Interviewer: How does this antibody Fv sit on its target, a PadR N-terminal domain-containing transcription regulator from Corynebacterium?

Target: MTFPQPWIRAFMPTAVLRCLRDGPAHGYAIAQSLEALGFGRPKGGSLYPVLGKLEDAGFIEASWAPSESGPGRKTYAITTKGEAELADAHAMLDQLRASLLDAPTTRKDTK

Starting design: VH: QVQLVQSGAEVKKPGASVKVSCKAFGYTFTRSRIHWVRQAPGQGLEWVGWIATNPVITNYAQKFQGRVTMTRDTSISTAYMELSRLRSDDTAVYYCARQRRNGPALLIWGQGTMVTVSS VL: DIQMTQSPSSVSASVGDRVTIACRASESIVFYLNWYQQRPGKAPQLLIYAASKLQSGVPSRFSGSGSGTDFTLTINSLQPEDFATYYCQQDIYSLATFGGGTKLEIK

Computed backbone of the complex, before any changes:
């Protein structure tokens, strides 16, 4: 149920953005959502650098949200720029699938 | 069972404001966006906006910018939509709706609140 | 600004017919398209999400197809309870837009 490691690494930023369309989430909830998508349960050493890069690019933003019994948690939300990036990524993934799985080029040398 | 229950019908005069409530049952209120969608009599659906509840983030349709305010009270699992400077063409049923767990499609809908604006 | 155009605005059909409703976006929305059913006096109900995925509990006679700008809702064997208005809705980016609706009347 888990993708190859090179794919997980390549597409984790996209998977994080996809998860955040459900609403704001802290890192633990994002990790649970990534596991449900077939990305496995990422370790903090792999997830938080990705979150940092997405934040630096302006695709997500962090804020502090209340918790039930203690200080607030760092919570991430997808931005409008992040939604645009995700939509572009989904369009490119559709194209990638077509390129790798569908009919060959228009040249006749494949028949 | 997941359910959204809205406040009762309202009759308002032009220029007034209305605040509609939407109380959530059977799920964690702070985990998803709540959308507001309205429908004038005999007309189609019109999206008003959404609120993410923890932290509060709002996104309003351009048509309603400056007239709509969405808020929430997490202690009673309730979202609110307030629309000000009402006009007769704001007469509509106002729905709240919750997103699916795995995407922004609107799965759980409140029963609707009729708001009538008449002189 | 993404505009969603549904056609036809209304349709009459008989029980057992195959009915097709079209939805067009003014620009590509990839597969970010949902379909809703609304019976008179009721809140809308989700039928299809992500263009083609059937929501749990929705009868299999409903299907969705399309991507990019052109999308279709199909009812393969129309039943009397399918009398309703159908809406498409895009959810790309932070905003949402509904189509104008298609009223389905059973002859």
């Amino acid at each position: 149920m888990t993708f190859p490691q090179p794919w997980i690494r390549a597409f984790m930023p996209t998977a994080v953005l996809r998860c955040l369309r459900d609403g704001p989430a802290h890192g633990y909830a994002i990790a649970q959502s990534l596991e449900a998508l077939g990305f496995g349960r990422p370790k903090g050493g792999s997830l938080y650098p990705v979150l940092g890069k997405l934040e630096d690019a302006g695709f997500i933003e962090a804020s502090w949200a209340p918790s039930e019994s203690g200080p607030g948690r760092k919570t991430y939300a997808i931005t409008t720029k992040g939604e645009a990036e995700l939509a572009d990524a989904h369009a490119m993934l559709d194209q990638l699938r077509a390129s790798l799985l569908d009919a060959p080029t228009t040249r006749k040398d494949t028949k | 069972q997941v359910q959204l229950v809205q406040s009762g019908a309202e009759v308002k005069k032009p220029g007034a404001s209305v605040k509609v409530s939407c109380k959530a049952f059977g799920y964690t209120f702070t985990r998803s966006r709540i959308h507001w969608v309205r429908q004038a009599p005999g007309q189609g659906l019109e999206w008003v906006g959404w609120i993410a509840t923890n932290p509060v983030i709002t996104n309003y349709a351009q048509k309603f910018q400056g007239r709509v305010t969405m808020t929430r009270d997490t202690s009673i699992s309730t979202a609110y939509m307030e629309l000000s400077r009402l006009r007769s063409d704001d007469t509509a049923v106002y729905y709240c709706a919750r997103q699916r767990r795995n995407g922004p499609a609107l799965l759980i809908w409140g029963q609707g609140t009729m708001v009538t604006v008449s002189s | 600004d993404i505009q969603m155009t549904q056609s036809p605005s209304s349709v009459s059909a008989s029980v057992g017919d195959r009915v097709t409703i079209a939805c067009r976006a003014s620009e590509s929305i990839v597969f970010y398209l949902n379909w809703y059913q609304q019976r008179p006096g009721k809140a809308p109900q989700l039928l299809i999400y992500a263009a083609s995925k059937l929501q749990s509990g929705v009868p299999s006679r409903f299907s969705g197809s399309g991507s990019g700008t052109d999308f279709t809702l199909t009812i393969n064997s129309l039943q009397p309870e399918d009398f309703a208005t159908y809406y498409c809705q895009q959810d790309i980016y932070s905003l949402a837009t509904f189509g104008g609706g298609t009223k389905l009347e059973i002859k």

Designer: All structures and binding effects here are computed, not measured. Numbering is sequential along each chain; binder residues are marked VH or VL, and unmarked ones belong to the target.

Target R21 is central: it forms a salt bridge with VL D91, lies against VL Y32 and VH P104, and hydrogen-bonds through its backbone to VH Q99. The VL loops cover the helix bearing A84, A87 and H90. VH R33 pairs with E83, while CDR-H2 rests on P24.

Interviewer: What does VH R31K/N102Q do in the first trial?

Designer: Predicted binding is greatly reduced. Both original residues only graze D22, with VH N102 also near R18, yet these conservative swaps leave no reliable pose. Such faint contacts don't explain the loss.

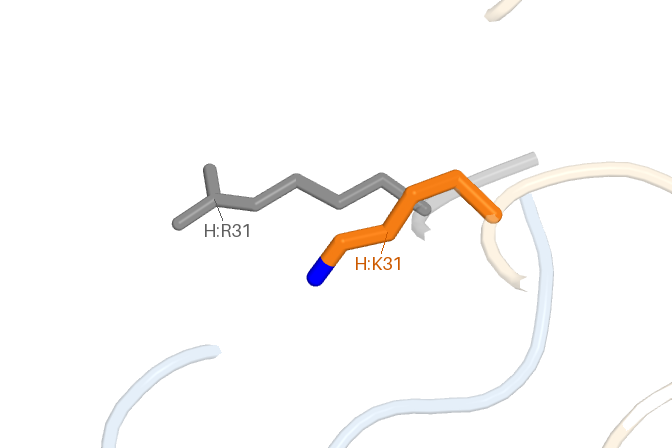
VH R31K, with the old side chain gray and the new orange; target residues, blue in close-ups, are too distant to appear here. Only one of the repeated predictions is pictured each time, with dashes for its possible hydrogen bonds; the text goes by what most predictions agree on, which may be fewer bonds.

Interviewer: And VH N54D/N102L?

Designer: The pair sharply reduces predicted binding. VH N54 hydrogen-bonds to the P66 backbone, and aspartate lacks its amide donor. That may matter, but the variant's placement is uncertain and the swaps aren't separated.

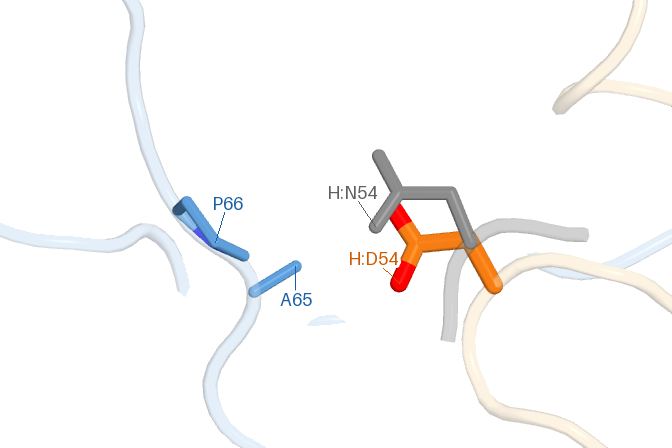
VH N54D beside target A65 and P66.

Interviewer: What about VH R33K?

Designer: Predicted binding is essentially unchanged. The salt bridge to E83 gives way to a hydrogen bond with the R21 backbone, plausibly an even trade. The start remains the parent sequence, the best so far.

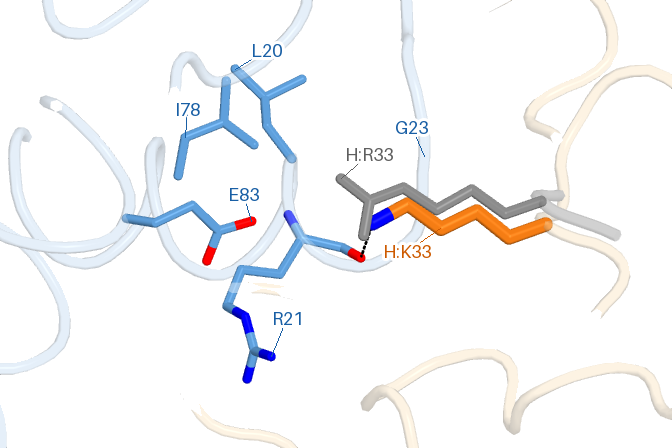
VH R33K among target R21, G23 and E83.

Interviewer: How does VH R101S/VL Y32T fare?

Designer: It greatly reduces predicted binding, and no dependable pose emerges. VH R101 only brushes D22, whereas VL Y32 packs against R21 and H90 and hydrogen-bonds to the latter. Threonine probably cannot span that space, though either swap could contribute.

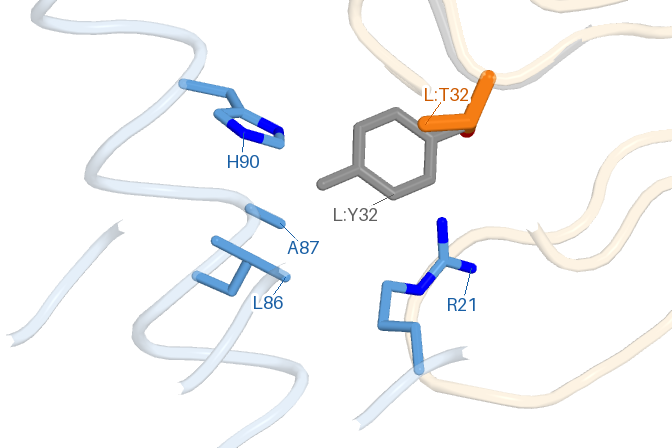
VL Y32T laid onto the earlier pose, near target R21, A87 and H90.

Interviewer: What happens with VH N54D/R101A?

Designer: Predicted binding is strongly reduced, with no clear docking position. The swaps remove the amide that bonds to P66 and a positive charge near D22; either loss could be responsible.

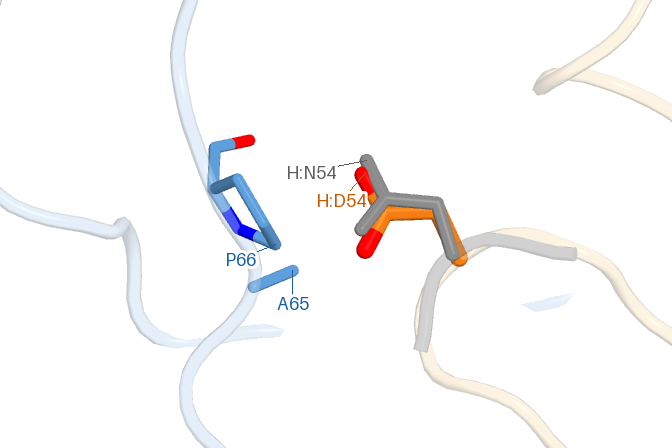
VH N54D laid onto the earlier pose, beside target A65 and P66.

Interviewer: And VH Q99G/N102G?

Designer: Predicted binding is reduced, and the pose is uncertain. Glycine cannot replace the VH Q99 side chain that bonds to the R21 backbone, and the added glycines may loosen CDR-H3.

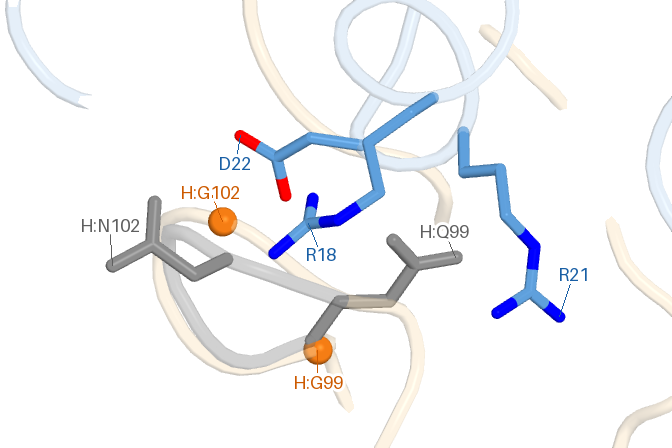
VH Q99G/N102G near target R18, R21 and D22.

Interviewer: What comes of VL F31Y/Y93W?

Designer: A large reduction in predicted binding. In the parent sequence, VL F31 leans on H90 and VL Y93 on A84. Larger aromatics may fit poorly against this helix, but there is no trustworthy pose to check.

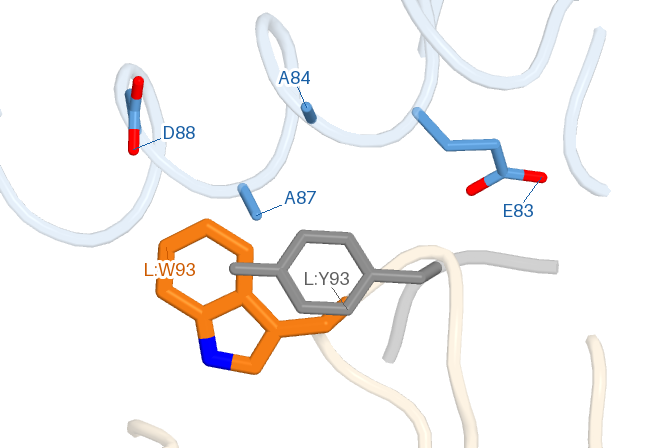
VL Y93W beside target E83, A84, A87 and D88.

Interviewer: And VL Y32F alone?

Designer: Predicted binding is greatly reduced, with no settled pose. Phenylalanine keeps the ring that meets R21 and H90 but lacks the hydroxyl, suggesting that the hydrogen bond to H90 helps anchor the interface.

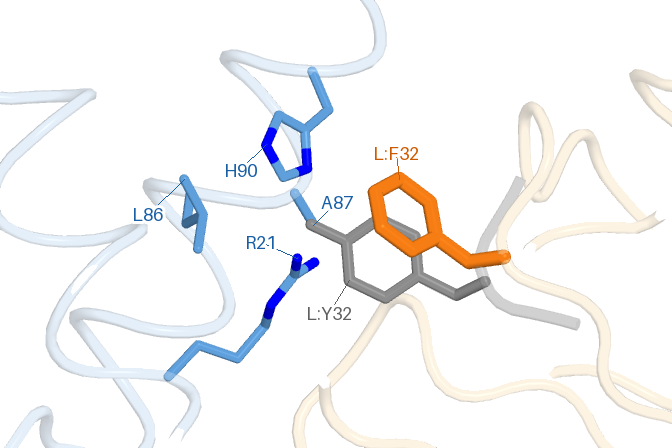
VL Y32F among target R21, L86, A87 and H90.

Interviewer: And VH N102L alone?

Designer: Predicted binding is greatly improved. Where asparagine skims R18 and D22, leucine packs against C19 and L37 while its backbone hydrogen-bonds to R18 and D22. Reaching that hydrophobic patch probably seats the loop. Elsewhere, VH R31 gains a hydrogen bond to Q32, VH R33 packs against R21, and VL Y93 against E83.

This becomes the parent sequence. It also points to VH N54D as the liability in their earlier pairing.

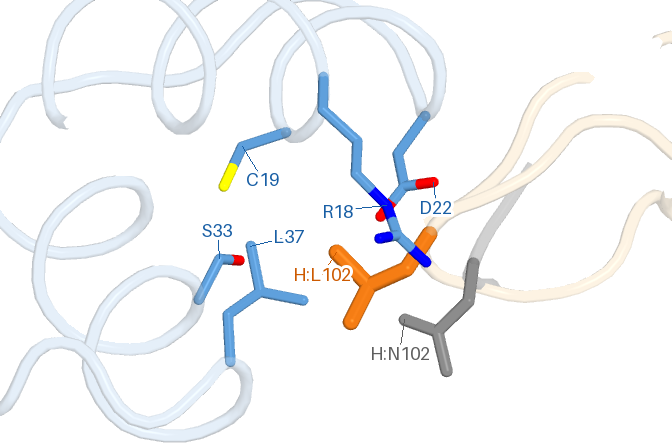
VH N102L with target R18, C19, D22 and L37.

Interviewer: On that background, what does VH Q99T/R101E do?

Designer: It reduces predicted binding severely, leaving no credible pose. Threonine may be too short to keep glutamine's bond to the R21 backbone, and glutamate puts a negative charge where D22 could repel it.

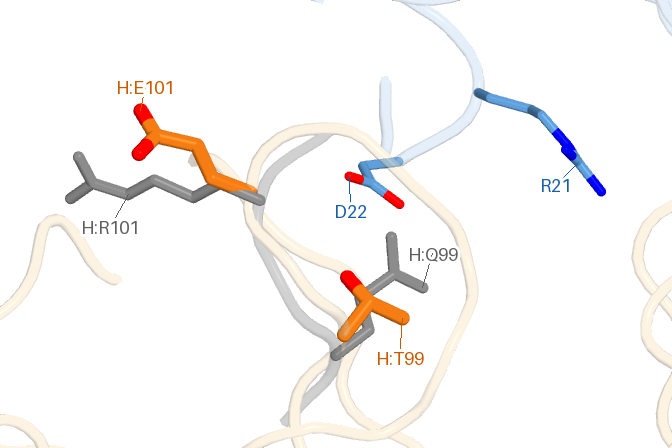
VH Q99T/R101E beside target R21 and D22.

Interviewer: How about VH R33K/P104G?

Designer: Predicted binding is improved, so both swaps carry forward. Lysine keeps the R21 backbone bond that arginine makes in this parent sequence, but packs against D22 and G23 instead of R21. Glycine gives up most of proline's contact with R21, and VH R31 loses its bond to Q32. VH R33K alone was neutral on a different background, so neither swap can take sole credit.

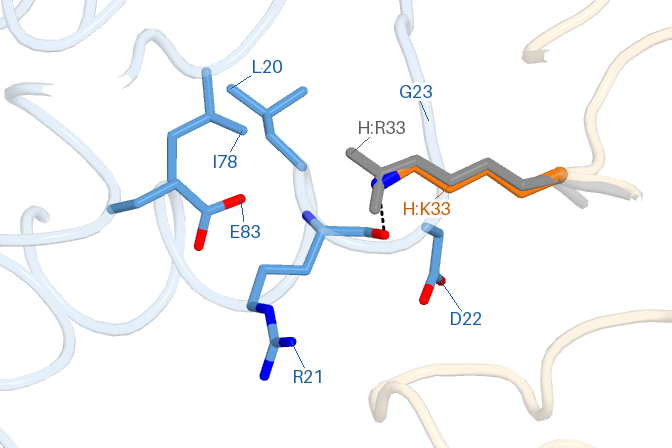
VH R33K among target R21, D22, G23 and E83.

Interviewer: What follows from VH N54D/V56D?

Designer: Reduced predicted binding. VH N54 now only skirts P24, A65 and T75, and aspartate skirts just P24. VH position 56 makes no lasting contact either way. The contacts explain little; added negative charge may be unfavorable here.

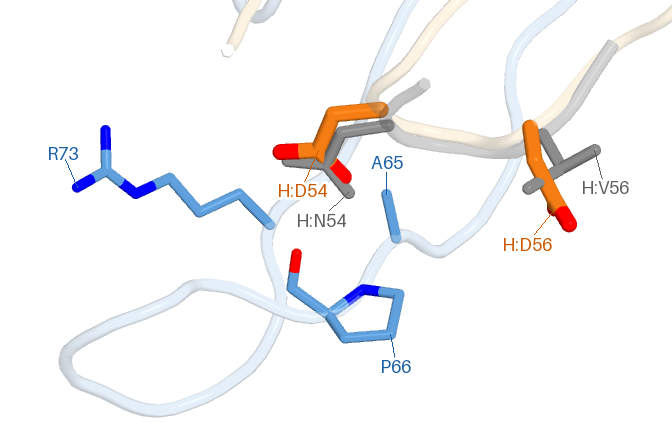
VH N54D/V56D near target A65, P66 and R73.

Interviewer: And VL F31N/Y32V?

Designer: Predicted binding is heavily reduced, and the complex cannot be placed reliably. VL F31 covers H90 and D94, while VL Y32 covers R21, A87 and H90. Smaller side chains presumably forfeit that packing, and valine cannot supply the hydrogen bond to H90.

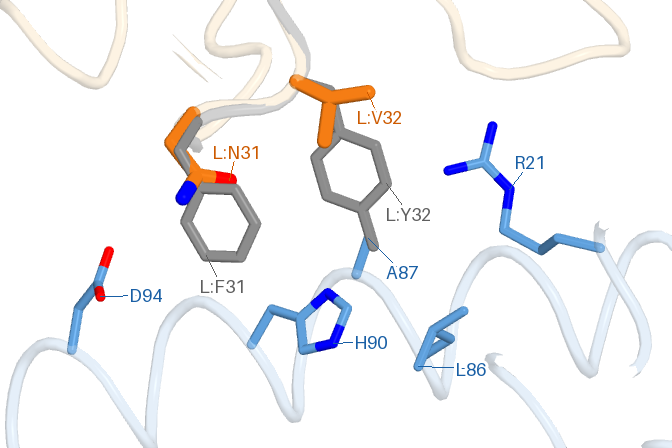
VL F31N/Y32V laid onto the earlier pose, near target R21, H90 and D94.

Interviewer: What does VH L102F/G103S give?

Designer: Improved predicted binding, and a new parent sequence. Phenylalanine retains leucine's packing with C19 and L37 and spreads onto R18, D22, S33 and A36. Its backbone keeps the bond to D22 but loses the one to R18. Serine, like glycine before it, hardly meets the target. The broad ring plausibly fills the patch better, although this trial doesn't isolate it.

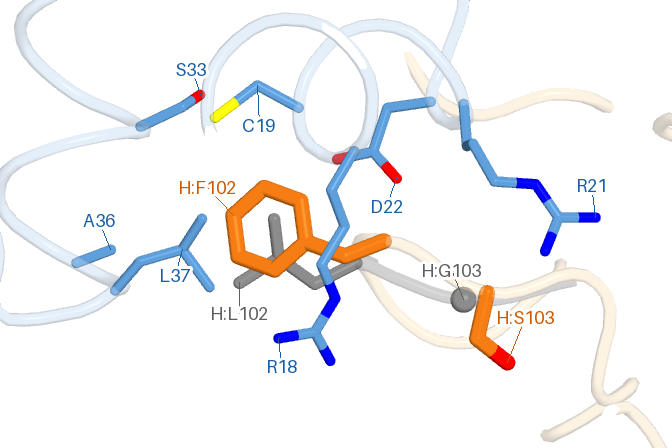
VH L102F/G103S with target R18, C19, D22, S33, A36 and L37.

Interviewer: And VH F102G?

Designer: That swap reduces predicted binding, so phenylalanine stays. The backbone bond to D22 survives, but the ring's packing disappears, as does that of VH K33 against D22. New contacts from VH A52 to P24 and VH N54 to the P66 backbone don't compensate. The side chain itself appears to matter.

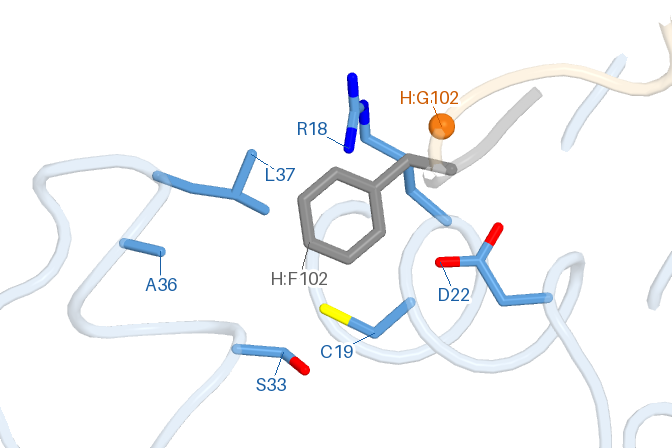
VH F102G beside target C19, D22, A36 and L37.

Interviewer: Which variant ranks highest overall?

Designer: The one carrying VH R33K/N102F/G103S/P104G, whose predicted binding is greatly improved over the start, with a confidently modelled interface.

Its sequence: VH: QVQLVQSGAEVKKPGASVKVSCKAFGYTFTRSKIHWVRQAPGQGLEWVGWIATNPVITNYAQKFQGRVTMTRDTSISTAYMELSRLRSDDTAVYYCARQRRFSGALLIWGQGTMVTVSS VL: DIQMTQSPSSVSASVGDRVTIACRASESIVFYLNWYQQRPGKAPQLLIYAASKLQSGVPSRFSGSGSGTDFTLTINSLQPEDFATYYCQQDIYSLATFGGGTKLEIK

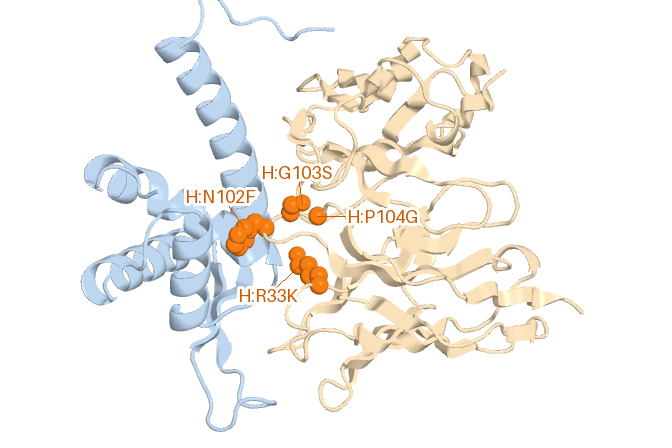
The whole final complex, with the target pale blue, the binder pale orange and side chains that differ from the start as orange spheres.

Interviewer: What does this target want from a binder?

Designer: The predictions favor a large hydrophobic side chain at VH 102, leucine or phenylalanine, against C19 and L37, with its backbone bonded to D22. Polar partners hold the neighboring site: VL D91 pairs with R21, VH K33 and VH Q99 bond to its backbone, and VH R101 now forms a salt bridge with D22 and a hydrogen bond with S33. Against H90, they favor VL F31 and especially VL Y32, hydroxyl included, with VL Y93 further along the helix.

They disfavor removing that hydroxyl or stripping VH 102 to glycine. Less certainly, since the evidence comes from paired swaps, they argue against acidic residues at VH 54, 56 or 101, shortening VH Q99, and resizing the VL aromatics.